User: This nanobody is designed against a CHCC-type zinc finger domain-containing protein from Alphaproteobacteria.

Starting design: EVQLVESGGGLVQPGRSLTLSCAASGFSSSIHASGWYRQAPGKQRELVAAITRELPHIIDSVRGRFTISRDNAKNSIYLQMNSLRPEDTALYYCARTDLYKDYYYARMYWGQGTQVTVSS

Target: MADNIVPHFHNDAGVPVIEIGSHEFMCVGANPPFDHPHVFLDLGNDNEIICPYCSTLYRYAPDLAAGEARPPECVLKDVA

Folding the sequences together gives this model.
């Protein structure tokens, strides 16, 4: 897995949907230390996916850059 | 081969109830998110309810009327739909995000859908 190349997202904000600009990414659930096991999510041919750990709904938004999310606070900036 | 098979759709009168079932086969992980989406004519597909191992999630428009549940022994999820209204008419899809073959990779799988029609 090339997890250092893909964006990482979290849902500390608790929003029902996170819009994202990438087809491949990592969901961490929340900022450490409350994160779940980091999981690689791949949209494939779909435009949305639900995280199997935290139930966060991710939806692809073509107007966003690959590392961006809406709302933007869902981007995990400090990847350990 | 993984499969999701929906059943339980049909034509009902307003105020009646239906139970939708979705049977999963071929999946090897116990960690998954499963749910029901619906798509009404001319509308985008929308999430109705989802459940992980711990928490259900239900959209506001059906809260108090619809209930999602799962039976891990049967590898199935259910959508109990009470007090059905004409605006609930849609093609209902079972969806599942699963940890395919390992714990680090997940993708979403879809059923073919079951039609629910509520005629006034």
């Amino acid at each position: 897995m090339a997890d250092n190349i893909v964006p990482h997202f979290h849902n500390d904000a608790g929003v029902p949907v996170i819009e994202i600009g990438s087809h491949e990414f990592m969901c961490v659930g929340a900022n450490p230390p409350f994160d779940h096991p980091h999981v690689f999510l791949d949209l494939g041919n779909d435009n949305e996916i639900i995280c199997p750990y935290c139930s966060t709904l991710y939806r692809y938004a073509p107007d966003l850059a690959a590392g961006e999310a809406r709302p933007p606070e869902c981007v995990l900036k400090d990847v350990a | 081969e993984v499969q999701l098979v929906e059943s339980g759709g049909g034509l009902v009168q307003p105020g009646r109830s239906l139970t939708l079932s979705c049977a999963a086969s071929g999946f090897s992980s116990s960690i998954h998110a499963s749910g029901w989406y619906r798509q009404a004519p001319g509308k985008q597909r929308e999430l109705v309810a989802a459940i992980t191992r711990e928490l259900p999630h239900i959209i506001d428009s059906v809260r108090g009327r619809f209930t999602i549940s799962r039976d891990n022994a049967k590898n199935s999820i259910y959508l109990q739909m009470n007090s059905l209204r004409p605006e609930d008419t849609a093609l209902y899809y079972c969806a599942r995000t699963d940890l395919y073959k390992d714990y680090y990779y997940a993708r979403m799988y879809w059923g073919q859908g079951t039609q629910v029609t509520v005629s006034s």

How does it sit?

Advisor: Its CDR3 pairs with a target strand through backbone hydrogen bonds from Tyr104 and Ala106 to target Phe40. Binder Ile31, Ala33, Thr97, Leu99 and Met108 cover a hydrophobic patch of target Ile49, Ile50, Pro52 and Tyr53, while framework Tyr37 and Trp110 hydrogen-bond to target Glu48 and Asp46, respectively. Numbering is sequential along each chain, not by an antibody scheme. Every structure and binding effect here is computed rather than measured.

User: In the first round, would you keep the T97Q, M108L variant or drop it?

Advisor: Drop it; predicted binding suffers badly. Binder Thr97 and Met108 both lie against target Ile49 and Ile50, and Thr97 hydrogen-bonds to the Ile50 backbone. A longer glutamine may not fit there, but the variant cannot be placed reliably, and neither mutation can be singled out.

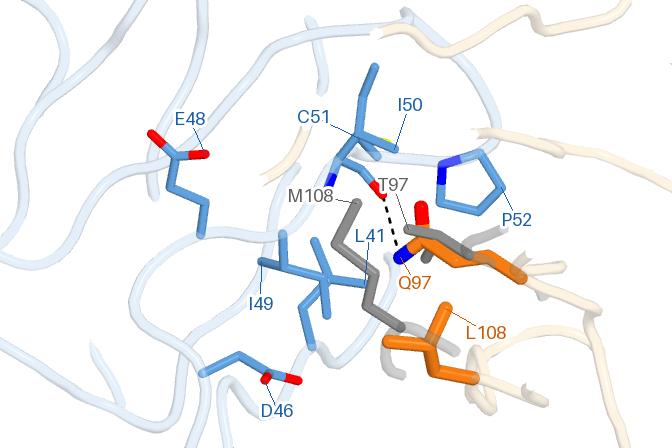
T97Q and M108L near target Ile49, Ile50 and Pro52, with old side chains gray, new ones orange and target residues blue. Only one of the repeated predictions is pictured each time, with dashes for its possible hydrogen bonds; the text goes by what most predictions agree on, which may be fewer bonds.

User: What is the expected outcome of Y104F with R107Q?

Advisor: Likely impaired relative to the working design, still the starting one. Binder Tyr104 holds target Phe40 through its backbone, which phenylalanine could also do, and Arg107 only grazes target Ile49. The variant's placement is uncertain, and these contacts don't explain the loss.

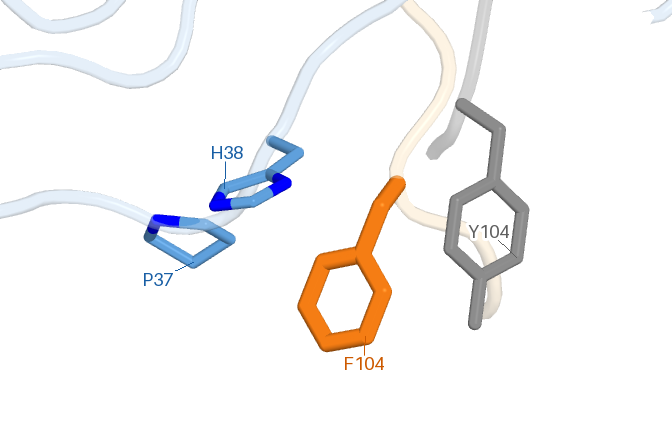
Y104F beside target Pro37 and His38.

User: Does H32E with T97V retain, exceed or fall short of the working design's binding?

Advisor: It falls far short in the prediction, with no dependable bound structure. Valine keeps the shape of binder Thr97 but lacks its hydrogen-bonding hydroxyl. Replacing His32, which brushes target Pro52, also brings a negative charge toward an acidic target. Either could be responsible.

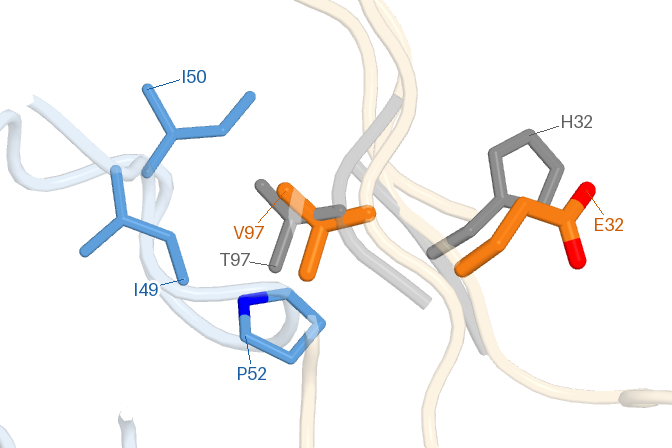
T97V and H32E with target Ile49, Ile50 and Pro52.

User: Do H32Y and A33L strengthen or weaken the complex?

Advisor: They are predicted to weaken it. Binder Ala33 sits against target Ile50, and His32 lies at the edge of target Pro52. Larger side chains might crowd this patch, though there is no trustworthy model to show it.

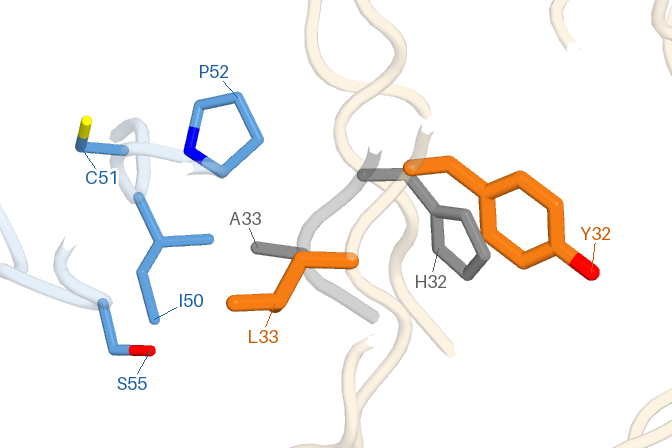
A33L and H32Y near target Ile50, Pro52 and Ser55.

User: Would you keep T52H with Y105L?

Advisor: Drop it; expected binding suffers greatly. Binder Thr52 rests against target Ser55, while Tyr105 covers target Phe40 and hydrogen-bonds to target Asp42. Histidine adds bulk, and leucine gives up both ring and hydroxyl. Either may hurt, but the new contacts are unresolved.

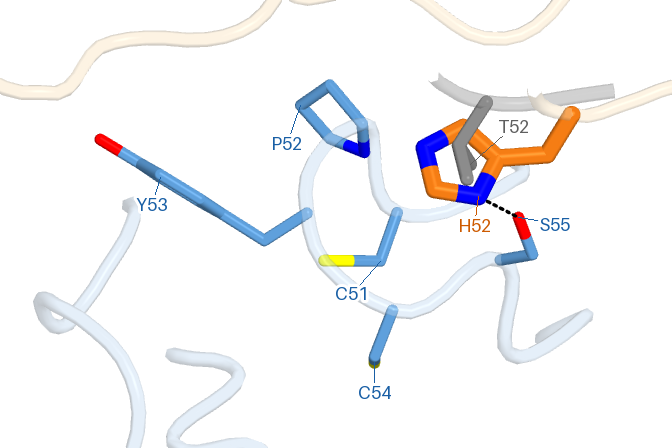
T52H beside target Pro52, Tyr53 and Ser55.

User: What should I expect from H57Y with M108R?

Advisor: Likely improved binding, and this becomes the working design. Binder His57 has no stable contact, whereas Tyr57 lies against target Leu57 and hydrogen-bonds to target Arg59. Arg108 keeps methionine's contact with target Ile49, adding a salt bridge to target Asp46 and hydrogen bonds to the backbone of target Leu43 and Glu48. Its long stem and charged tip seem suited to a hydrophobic spot with an acidic rim, though both mutations may contribute.

Elsewhere, binder Thr97 loses its contacts with target Ile50, Tyr37 switches its hydrogen bond to the backbone of target Glu48, and Leu47 gains a backbone hydrogen bond to that glutamate.

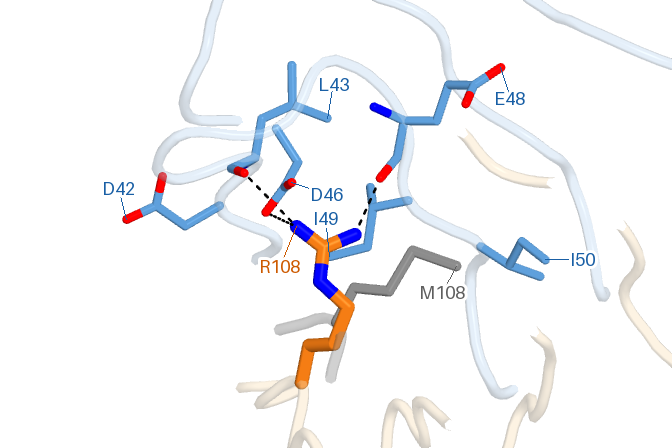
M108R among target Leu43, Asp46, Glu48 and Ile49.

User: How does T52K with A106I measure up to the working design?

Advisor: Its predicted binding falls far short. Binder Thr52 and Ala106 are small residues touching target Ser55 and Pro52, respectively. Long lysine or branched isoleucine could crowd those sites, but no reliable placement emerges to tell which.

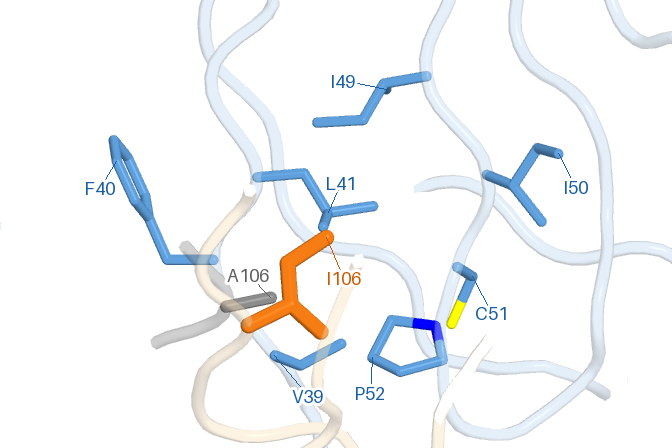
A106I, laid onto the earlier design's pose, near target Val39, Phe40, Leu41 and Pro52.

User: Do Y105W and A106V make the complex stronger or weaker?

Advisor: Weaker, by prediction. Binder Trp105 meets target Phe40 as tyrosine does. Val106 keeps alanine's backbone bond and contact with target Pro52, and also reaches target Val39 and Leu41. More contact need not mean a better fit, and the contacts leave this loss unexplained.

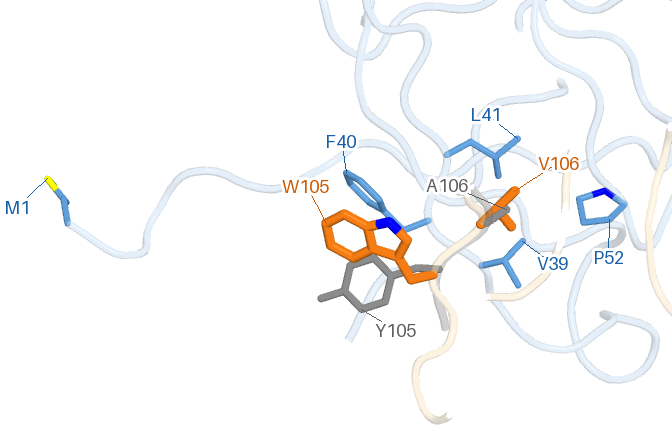
A106V and Y105W with target Val39, Phe40, Leu41 and Pro52.

User: Keep or drop I31P with A106V?

Advisor: Drop it; computed binding suffers severely. Binder Ile31 covers target Pro52 and Tyr53, and proline could reduce that cover or distort CDR1. Valine again enlarges binder position 106 at the backbone pairing. The bound arrangement is uncertain, and the two effects can't be separated.

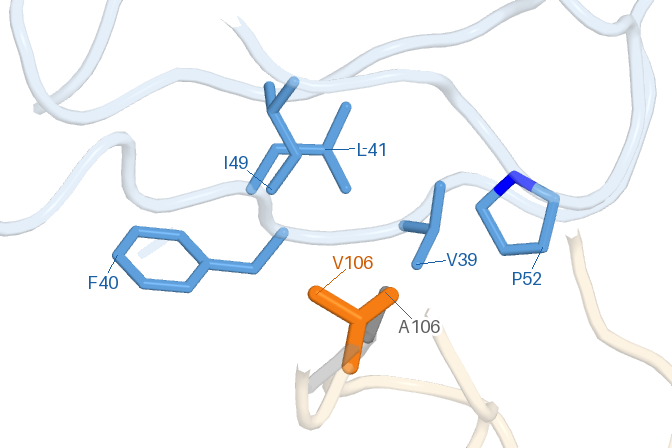
A106V near target Val39, Phe40, Leu41 and Pro52.

User: What is the expected outcome of P56T?

Advisor: Likely improved, so it joins the working design. Neither proline nor threonine here touches the target steadily. Neighbouring binder Leu55 now meets target Ser55, while Thr97 loses contact with target Ile49. Removing proline's backbone constraint may let CDR2 settle more favorably.

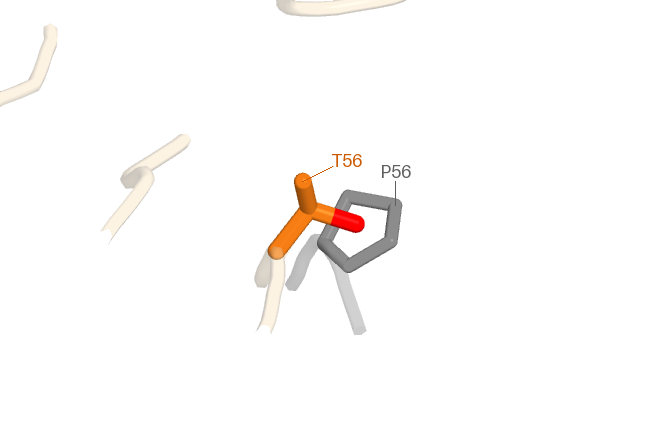
P56T, with no target residue close enough to be drawn.

User: Does L55Y retain, exceed or fall short of that binding?

Advisor: It is predicted to retain it. Tyrosine leans on target Ser55 as leucine does, so the ring appears to add little. The working design keeps Leu55.

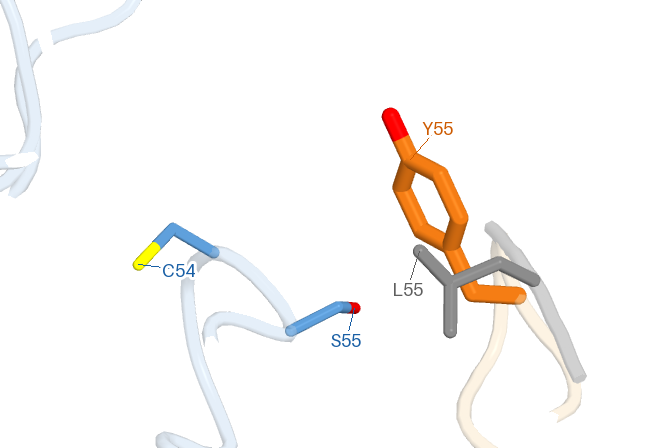
L55Y beside target Cys54 and Ser55.

User: Does R108H strengthen or weaken the complex?

Advisor: It greatly weakens the modelled complex, leaving no convincing placement. Histidine is shorter and mostly uncharged, so it probably cannot replace arginine's salt bridge to target Asp46 or its bonds to the backbone of target Leu43 and Glu48. This lone mutation points to binder Arg108 as an anchor.

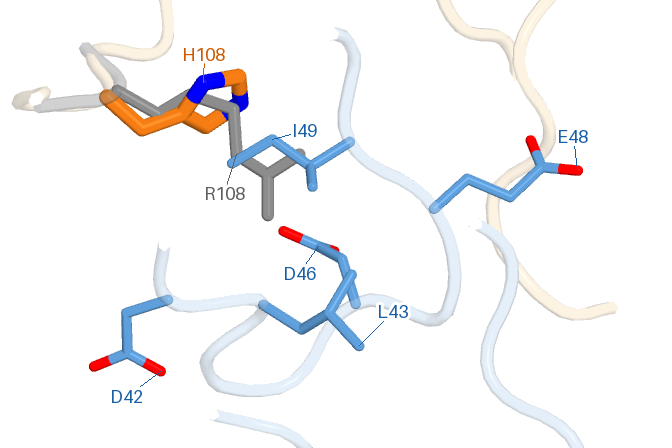
R108H among target Leu43, Asp46, Glu48 and Ile49.

User: Would you keep T52V or drop it?

Advisor: Either way; predicted binding hardly shifts, and the working design keeps Thr52. Valine loses the hydrogen bond to target Ser55 but still touches it and reaches target Pro52. Binder Tyr103 gains a backbone hydrogen bond to target Tyr53, while binder Ala50 and Leu55 lose contacts. The gains and losses may cancel.

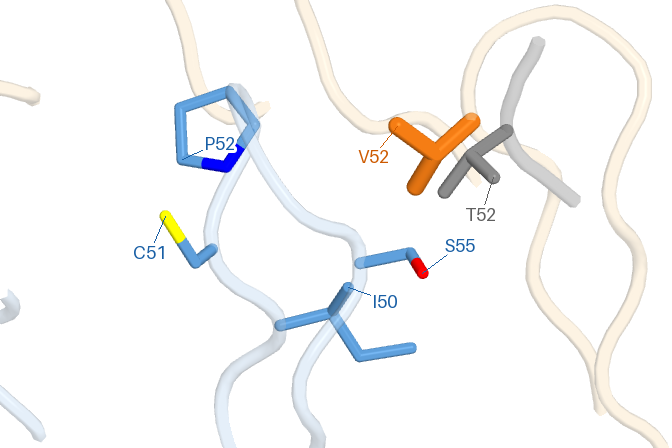
T52V near target Ile50, Pro52 and Ser55.

User: What do you expect of T52S with L99V?

Advisor: Likely impaired binding. Binder Ser52 keeps threonine's hydrogen bond to target Ser55 but loses its packing, while Val99 touches target Pro52 and Tyr53 as leucine does. Given the previous round, packing at binder position 52 may matter more than the hydroxyl, although L99V could also contribute.

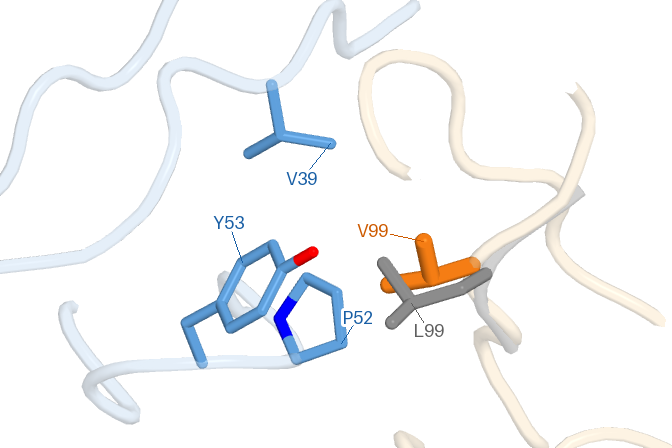
L99V with target Val39, Pro52 and Tyr53.

User: Does I31V with T52I match, exceed or fall short of the working design?

Advisor: It falls far short in computed binding. Shortening binder Ile31 keeps its contact with target Tyr53 but loses target Pro52. Ile52 spreads over target Ile50, Pro52 and Ser55 without threonine's hydrogen bond. Binder Ala50 and Leu55 lose contacts, while binder Gln44 and Arg53 gain hydrogen bonds, suggesting a shifted, poorer fit.

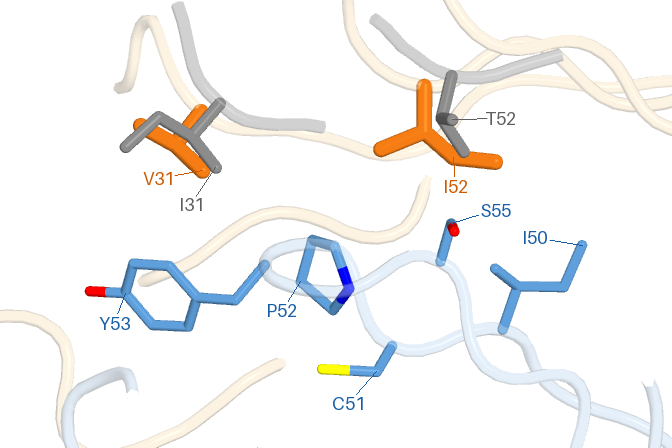
T52I and I31V near target Ile50, Pro52, Tyr53 and Ser55.

User: Do L99A and K101E strengthen or weaken the complex?

Advisor: They strengthen it in the prediction, and both enter the working design. Binder Ala99 still meets target Pro52 and Tyr53, so leucine's bulk seems unnecessary. Glu101 skims target Tyr53, where lysine has no lasting contact. These small differences don't explain the gain or show which mutation provides it.

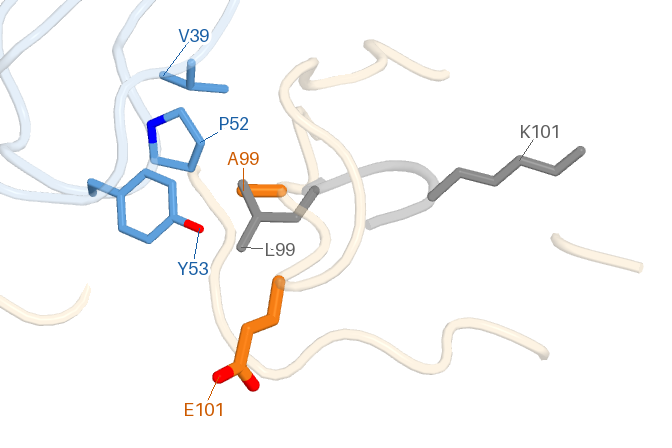
L99A and K101E with target Val39, Pro52 and Tyr53.

User: Would you keep L55R with Y104G?

Advisor: Either way; expected binding is about the same, so the working design stands. Binder Arg55 touches target Ser55 as leucine does, and Gly104 preserves the backbone bond to target Phe40. That bond needs no side chain, which may be why the ring can go.

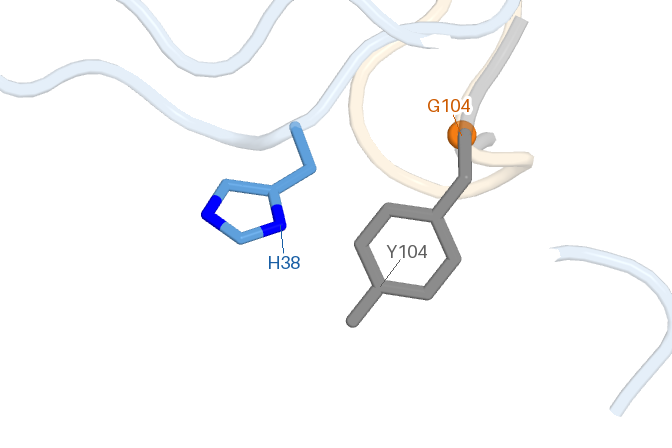
Y104G beside target His38.

User: What is the expected outcome of Y57W?

Advisor: Likely much impaired. Binder Trp57 still lies against target Leu57 but loses tyrosine's hydrogen bond to target Arg59. Tyrosine's hydroxyl can accept a bond from arginine, whereas tryptophan's ring NH is a donor. That difference, perhaps with the added bulk, plausibly accounts for the loss.

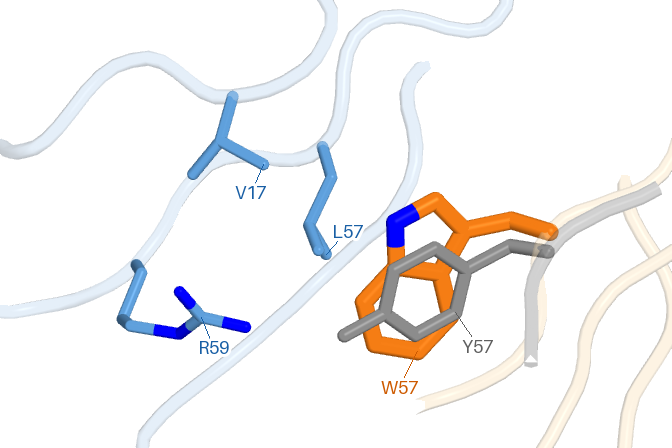
Y57W near target Val17, Leu57 and Arg59.

User: Does Y100R with A106F retain, exceed or fall short of the working design's binding?

Advisor: It is predicted to fall far short. Binder Arg100 loses tyrosine's faint contact with target Tyr53. Phe106 keeps alanine's contacts and adds target Val39 and Tyr53, and Tyr104 reaches target Met26. However, binder Tyr57 loses its bond to target Arg59, Leu47 leaves target Leu57, and Ala99 leaves target Pro52. The new ring may lever the binder aside, though its effect isn't isolated.

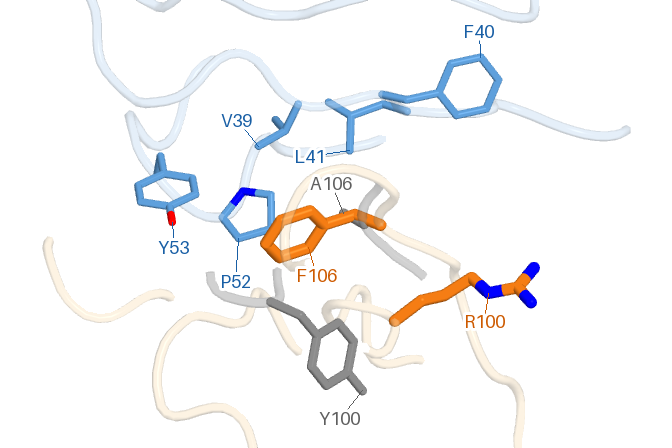
A106F and Y100R with target Val39, Phe40, Pro52 and Tyr53.

User: Which design is best overall?

Advisor: The one carrying P56T, H57Y, L99A, K101E and M108R. Its predicted binding is far better than the starting design's, and its interface is modelled with confidence.

Final design: EVQLVESGGGLVQPGRSLTLSCAASGFSSSIHASGWYRQAPGKQRELVAAITRELTYIIDSVRGRFTISRDNAKNSIYLQMNSLRPEDTALYYCARTDAYEDYYYARRYWGQGTQVTVSS

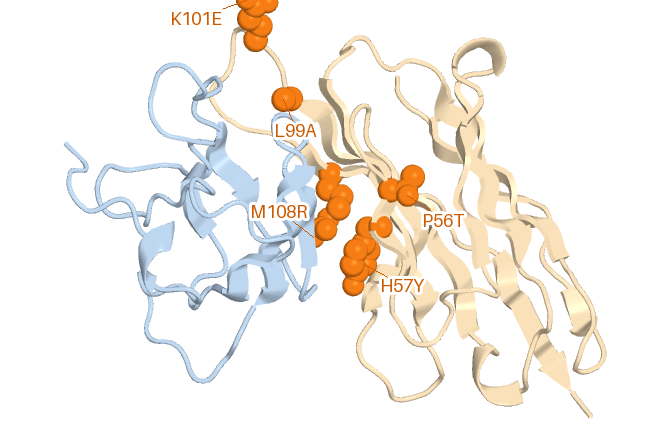
The whole final complex, with the target pale blue, the binder pale orange and side chains that differ from the start as orange spheres.

User: What does this target want from a binder?

Advisor: The predictions favor arginine at binder position 108, reaching target Asp46 and the nearby backbone, and tyrosine at 57, meeting target Leu57 and Arg59. They also favor backbone pairing from binder 104 and 106 to target Phe40, with Tyr105 alongside. Binder Ile31, Ala33, Thr97 and Ala99 provide compact cover around target Pro52, and threonine or valine suits binder 52. Framework Tyr37, Gln44, Arg45, Leu47 and Trp110 hold the acidic stretch from target Asn45 to Glu48.

Binder positions 55 and 104 appear tolerant, and threonine is preferred to proline at 56. The predictions argue against histidine at 108 and tryptophan at 57. Less certainly, because those mutations come in pairs, they discourage enlarging binder Ala33 or Ala106, putting anything bigger than valine at 52, or replacing Ile31, Thr97 or Tyr105.